Student: The target is general secretion pathway protein GspF, from Pseudomonadota, possibly a single domain of it.

Target sequence: MLSNNKIVRAHSSDEYIDMIKQALDETFDLRQAIEFDEEFLADARPLVDAIEIALKALYESMKAGNYEFATGDLPYMAEMKKYHESMVPFRYLLKRINETHNKGLELEPS

Starting nanobody, numbered sequentially: QVQLVETGGGLVQTGGSLRLSCKASGRTFSLYGMGWFRQAPGKERDFVAKINNDDDATTYADSVKGRFTISRDNASNMVYLLMNNLKPEDTAVYYCAAFVPVYPDLLRPRDYLYWGQGTQVTVSS

Predicted complex (target, then binder):
């Protein structure tokens, strides 16, 4: 049974943008690893595609000033469930992005 | 990055039918939802129809419901808009557009990432 630990959301728009940029860099590395070891990792290409497409959509929307927080999981969340947790070394970062997308920034008063 | 090209526009009489086609480039077409918008002279770009990428569920603007049918073929990277019982108020430039379901609603032009150049549909009286 999982604990009640909360996934940490981004605390600012700048942090959120940086998280998405970091996740895009990690996604590029994962794609390179899959393409290098295609015989053993090729079944993960749909996962990397889903991650990349969603993250690029978020980033481009933010750059255009059109981004809105929303209710509902980003498309890669369902796709990640089809793979062993070790397939995506940066899975916690992707979960943080998704949680921030769903619930907005973590704006706690001091 | 998806490139979209619309074809099939033209001049038709009121009550006529027309089928628009949209060809998409790229290997990831099946990961995008697709939609059609239209823009009449002097007006804003309005939602017409969309089709989801995962379950092919469709949504239509009230003004076209029952007359227009959106469909897609992932094998050929094609999206279609079958337009029946056309009316003069359907006259517009029709645009094909692609979305990723990261936004609610997906009925606004700003919810769509990639756009075609448009194809003219003119419905004469």

Tutor: All the structures here are computer models, and the binding effects are predicted from them rather than measured.

Student: The first trial is P104L, in the binder's CDR3. What does it do?

Tutor: P104 only grazes target A70. The swap is predicted to be deleterious, so the starting design remains the current lead. The variant cannot be placed reliably on the target. With so little contact to lose, the likelier explanation is that proline's rigid ring helps shape the loop.

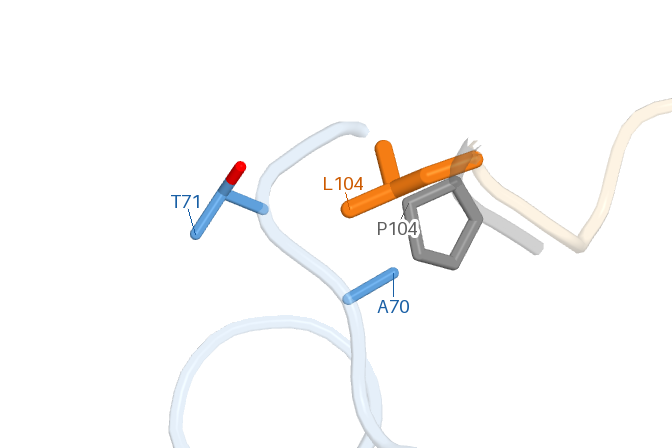
Binder swap P104L near target A70 and T71, with the old side chain gray, the new one orange and target residues blue. Here and below, any dashes link polar atoms that lie close in one sampled model; the text goes by what most predictions agree on, which may be fewer bonds.

Student: What about V102I+L113Q, both in CDR3?

Tutor: Binder V102 rests against target A54, L58, L74 and P75, and its backbone hydrogen-bonds to target H101. Binder L113 lies on target A57.

The pair is predicted to be strongly beneficial and becomes the current lead. I102 keeps the hydrogen bond and both leucines, trading A54 and P75 for A57. Q113 still meets A57, while binder T28 slips off target I53. Isoleucine may fill the hydrophobic patch better, and glutamine may suit a partly exposed edge, but their contributions cannot be separated.

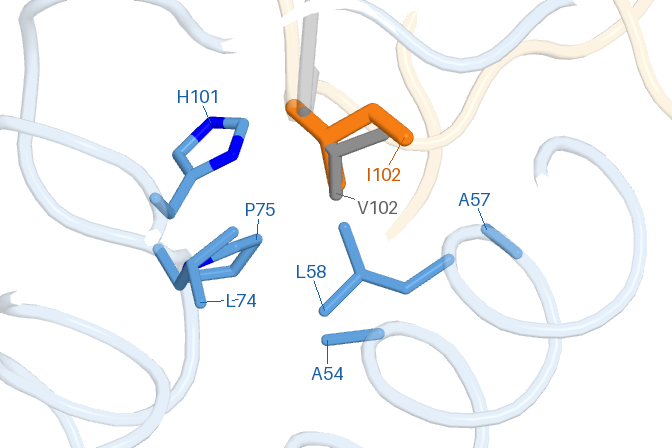
Binder swap V102I among target A54, A57, L58, L74, P75 and H101.

Student: How does P104T fare on this new background?

Tutor: Here the proline brushes target A70 and T71. Threonine is predicted to be highly deleterious, and the model finds no dependable binding position. A smaller, polar replacement does no better than leucine, which again suggests that the ring matters.

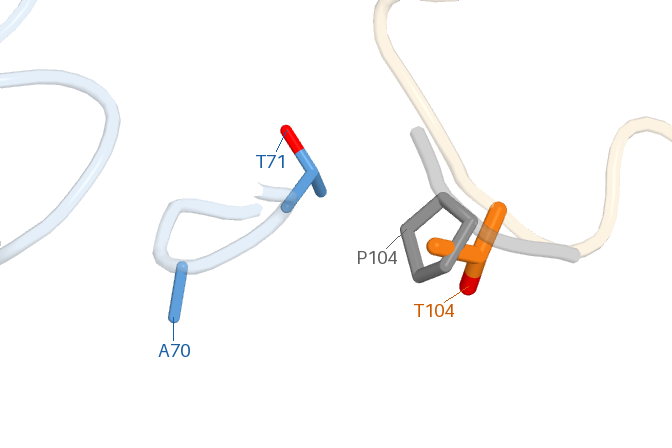
Binder swap P104T beside target A70 and T71.

Student: And an aromatic side chain there, P104Y?

Tutor: It replaces the same light contact with target A70 and T71. This too is predicted to be very deleterious, with the placement left uncertain. Tyrosine offers more surface, but presumably cannot restrain the backbone as proline does.

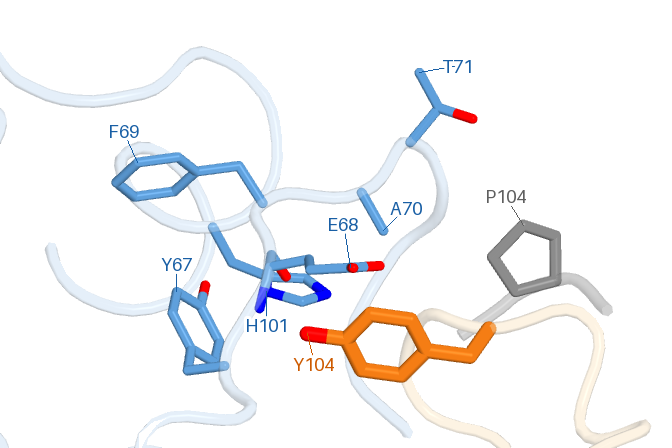
Binder swap P104Y, overlaid on the earlier design's pose, near target Y67, E68, A70 and T71.

Student: What happens with R27G+P104A?

Tutor: Binder R27, in CDR1, forms a salt bridge with target D49 and leans on target R45, close to the positive charges of both R45 and R31. P104 still skims target A70 and T71.

The combination is predicted to be deleterious. G27 makes no lasting contact, while A104 touches the same residues as lightly as proline did. Losing the salt bridge or loosening either loop could be responsible.

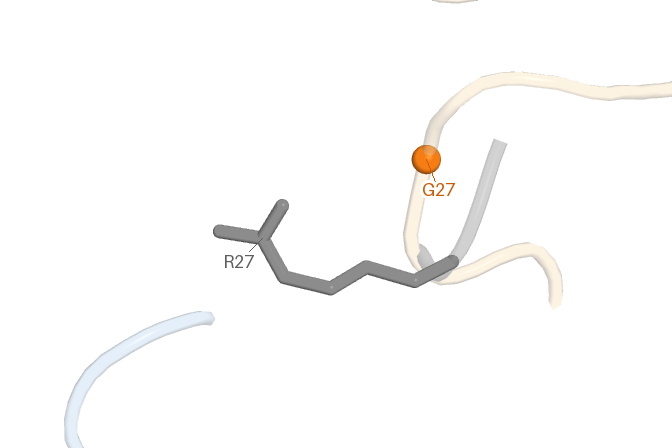
Binder swap R27G, with the old binder overlaid on the new pose and no target residue near enough to draw.

Student: What do the predictions say about V100I+P101L?

Tutor: In CDR3, binder V100 sits against I53 and A57 on a target helix, and binder P101 meets target P75. A strongly deleterious effect is predicted, and no convincing complex emerges. Both swaps preserve hydrophobic character, so crowding or a changed loop shape may be the trouble, from either one.

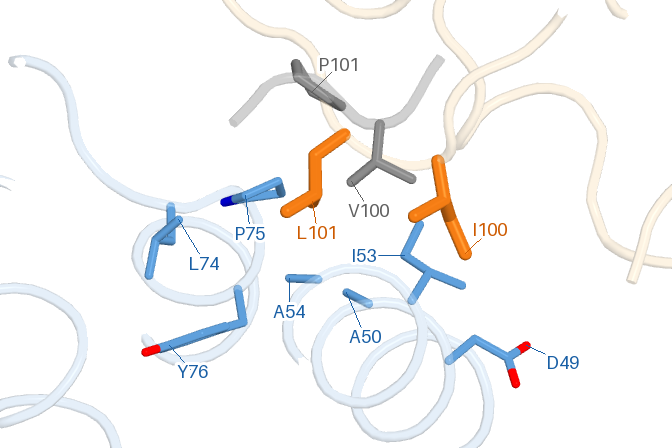
Binder swaps V100I+P101L, overlaid on the earlier design's pose, near target A50, I53, A54, L74 and P75.

Student: How about D105N?

Tutor: Binder D105 is in CDR3 but has no consistent contact with the target. The swap is predicted to be beneficial and joins the current lead. N105 makes no consistent contact either, so the contacts don't explain the gain. Removing a negative charge might help near an acidic target, or the loop might settle differently.

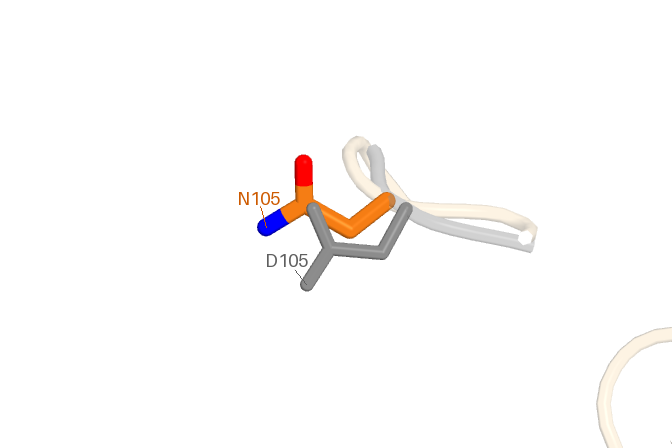
Binder swap D105N, with no target residue near enough to draw.

Student: And Y103N+L106Q, in the same loop?

Tutor: Binder Y103 hydrogen-bonds to target S61 and the backbone of E68, and lies against target E68, A70 and H101. Binder L106 has no regular partner on the target.

Together the swaps are predicted to be beneficial, and both are carried forward. N103 merely grazes A70, Q106 stays clear, and binder D111 now sits near the like charge of target E68. None of that accounts for the improvement, and neither swap can be credited alone. It does suggest that the tyrosine's contacts are dispensable.

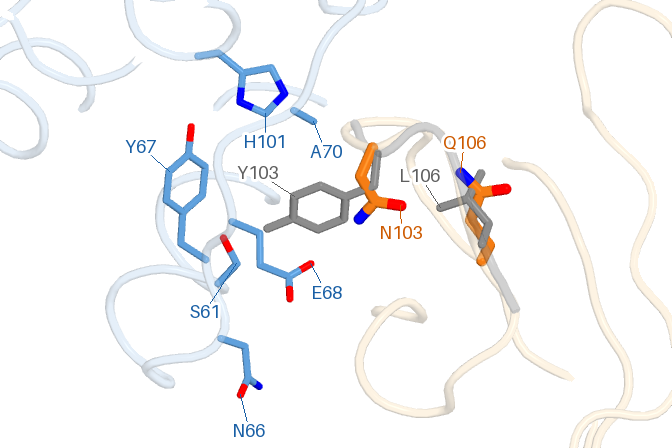
Binder swaps Y103N+L106Q, with target S61, N66, Y67, E68, A70 and H101.

Student: What does I102W do?

Tutor: Binder I102 nestles against target A57, L58 and L74, with its backbone bonded to target H101. Tryptophan is predicted to be highly deleterious. It retains all of that and adds packing against target S61 and H101, while binder V100 reaches target P75. The large ring probably fits this patch less comfortably than isoleucine, despite touching more of it.

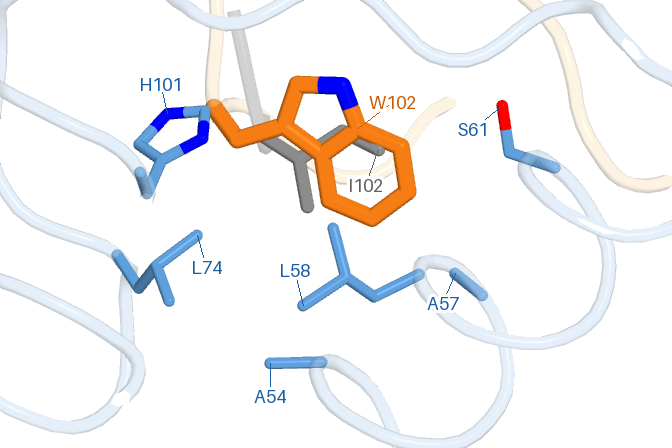
Binder swap I102W among target A54, A57, L58, S61, L74 and H101.

Student: What about T28P+I102T?

Tutor: Binder T28, in CDR1, rests on target D49 and I53 in the current lead, and I102 occupies the patch of target A57, L58 and L74. The pair is predicted to be strongly deleterious, with no trustworthy pose. Threonine would bring a hydroxyl into hydrophobic surroundings, and proline could distort CDR1. Either might be enough.

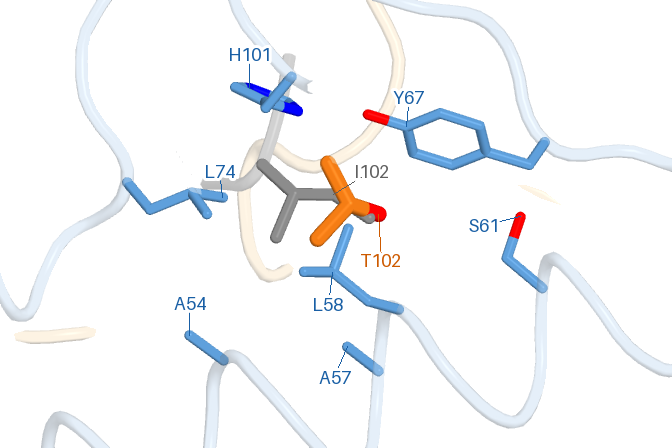
Binder swap I102T near target A57, L58, S61, L74 and H101.

Student: Suppose the same threonine has a different partner, as in I102T+R108H?

Tutor: Besides I102 on its hydrophobic patch, this replaces binder R108, a CDR3 residue that forms a salt bridge with target E68. The prediction is again strongly deleterious, and the binding position is unresolved. Histidine is shorter and mostly uncharged, so it would be a poor partner for E68. The recurrence of I102T casts suspicion on threonine without isolating it.

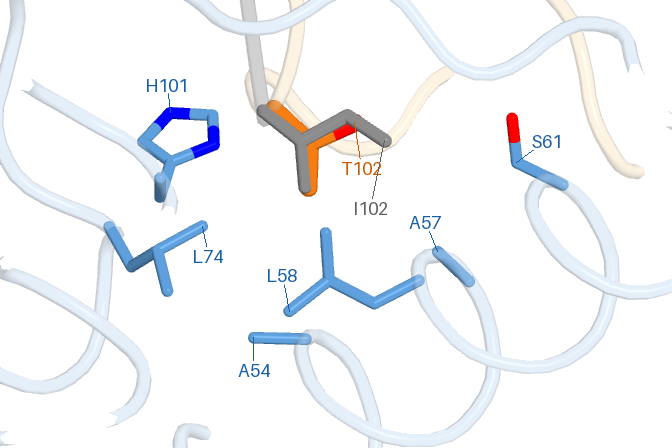
Binder swap I102T, as paired with R108H, near target A54, A57, L58, L74 and H101.

Student: How does L31V turn out?

Tutor: Binder L31, in CDR1, spans target D49 and I53. Valine is predicted to be very deleterious. It keeps I53 but no longer reaches D49, and binder D111 moves away from target E68. The likely lesson is that covering this helix takes leucine's length as well as its hydrophobicity.

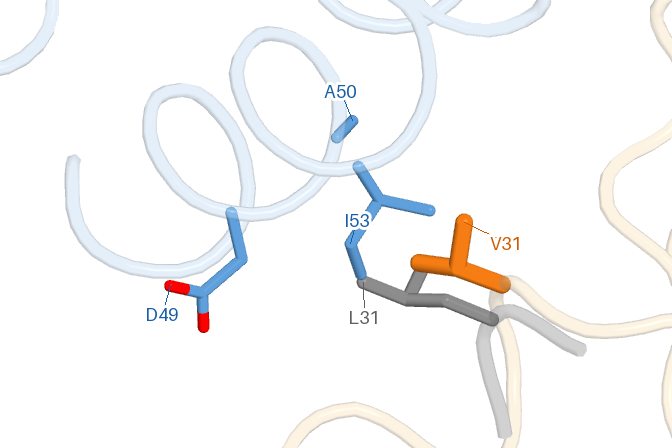
Binder swap L31V beside target D49, A50 and I53.

Student: And V100Y?

Tutor: The valine lies against target I53 and A57. The effect of tyrosine is predicted to be strongly deleterious. Y100 keeps both and extends to target A54 and P75, while binder D111 again leaves target E68. There seems to be little room against this helix, and a bulky side chain may push the rest of the loop out of place.

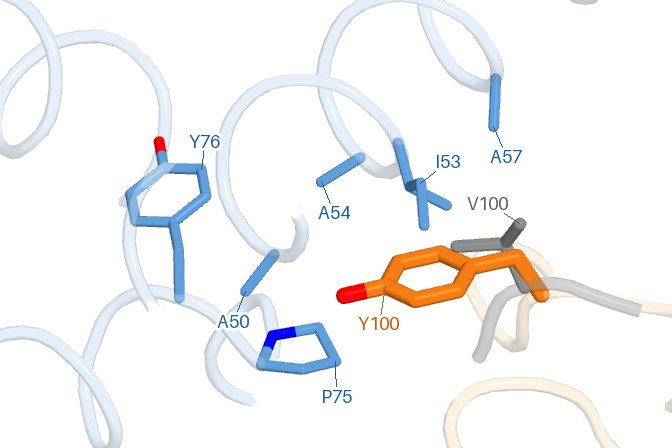
Binder swap V100Y among target A50, I53, A54, A57, P75 and Y76.

Student: What is the prediction for L31E+I102F?

Tutor: Binder L31 covers target D49 and I53, and binder I102 meets target A57, L58 and L74. These swaps are predicted to be highly deleterious, leaving no credible docked arrangement. Glutamate would put a negative charge beside D49, and phenylalanine may be too bulky, as tryptophan appears to be. The trial cannot apportion the loss.

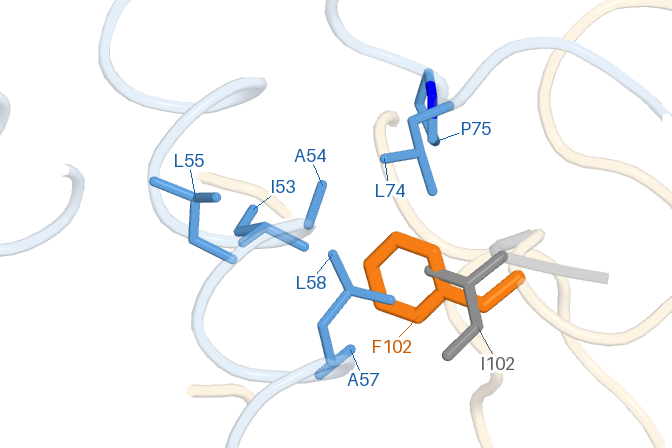
Binder swap I102F, overlaid on the earlier design's pose, near target A54, A57, L58, L74 and P75.

Student: How about P101R+R108N?

Tutor: Binder P101 touches target P75, and binder R108 pairs with target E68. The outcome is predicted to be strongly deleterious, and the complex cannot be modelled with confidence. Arginine replaces a compact, rigid residue with a long, charged one, and asparagine cannot form a salt bridge. Both are plausible causes.

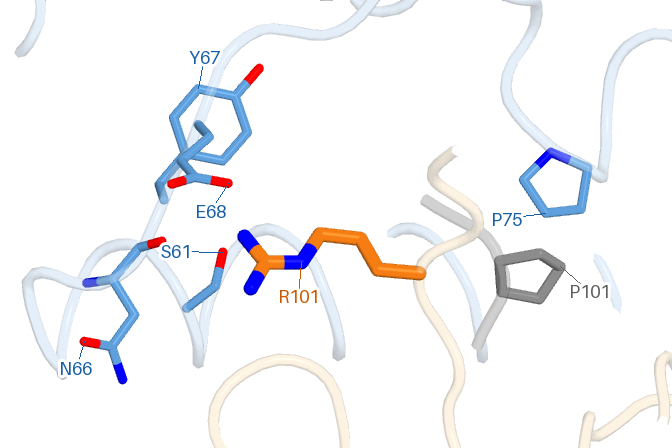
Binder swap P101R, overlaid on the earlier design's pose, near target S61, N66, Y67, E68 and P75.

Student: What does reversing a charge with R27D do?

Tutor: Binder R27 has its salt bridge to target D49 and its contact with R45, near the positive charges of target R31 and R45. The reversal is predicted to be neutral, so the current lead keeps arginine. D27 loses those interactions and has a like-charged neighbour of its own in D49. In such mixed surroundings, attraction and repulsion may roughly cancel for either charge.

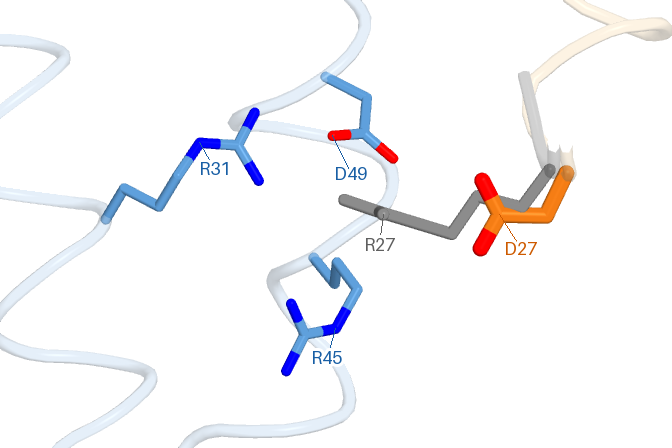
Binder swap R27D near target R31, R45 and D49.

Student: And Y32W+V100F?

Tutor: Binder Y32, in CDR1, leans on target I53, which V100 also touches along with target A57. The pair is predicted to be very deleterious. W32 stays on I53, whereas F100 keeps I53, loses A57 and picks up target A54 and P75. Binder D111 also shifts away from target E68. The resemblance to V100Y suggests excess bulk at position 100, though tryptophan may contribute.

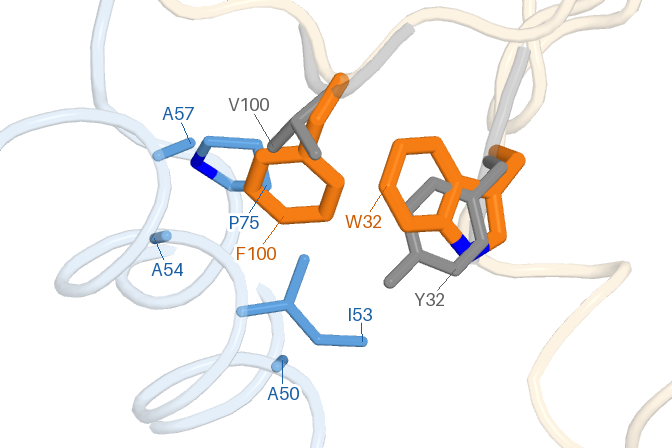
Binder swaps Y32W+V100F near target A50, I53, A54, A57 and P75.

Student: Which design is best overall?

Tutor: It is the one carrying V102I+Y103N+D105N+L106Q+L113Q. It is predicted to bind far better than the starting nanobody, and its interface is modelled with confidence.

Final sequence: QVQLVETGGGLVQTGGSLRLSCKASGRTFSLYGMGWFRQAPGKERDFVAKINNDDDATTYADSVKGRFTISRDNASNMVYLLMNNLKPEDTAVYYCAAFVPINPNQLRPRDYQYWGQGTQVTVSS

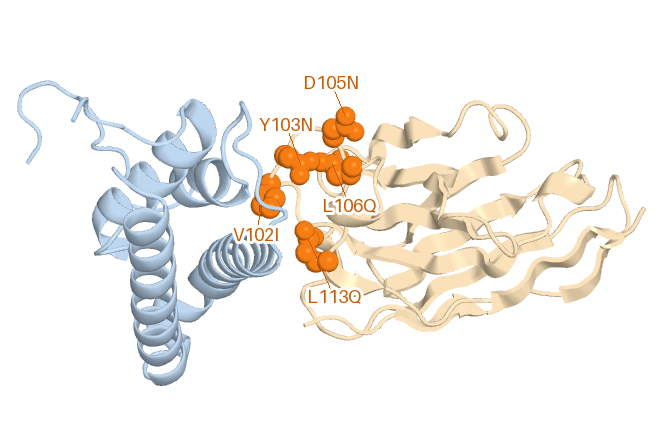
The whole final complex, with the target pale blue, the binder pale orange and the side chains that differ from the start as orange spheres.

Student: So what does this target want from a binder?

Tutor: The predictions favor a close fit of modestly sized hydrophobic side chains. In the binder's CDR3, that means valine at 100 against target I53 and A57, proline at 101 against target P75, and isoleucine at 102 against target A57, L58 and L74, with a backbone hydrogen bond to target H101. In CDR1, T28, L31 and Y32 gather around target I53, and position 31 appears to need leucine's reach.

Binder R108 and R110 form salt bridges with target E68, and R110 also hydrogen-bonds to the backbone of target N66. Keeping them looks sensible, although R108 changes only alongside other swaps and R110 is untested. Around this core, the favored design has neutral polar residues at binder positions 103, 105, 106 and 113, with only N105 supported by a swap on its own. Position 27 tolerates either charge.

The predictions argue against aromatic bulk at binder positions 100 and 102, shortening L31 and, less directly, a polar side chain at 102. They also favor keeping binder P104, which has little contact with the target but probably holds CDR3 in shape.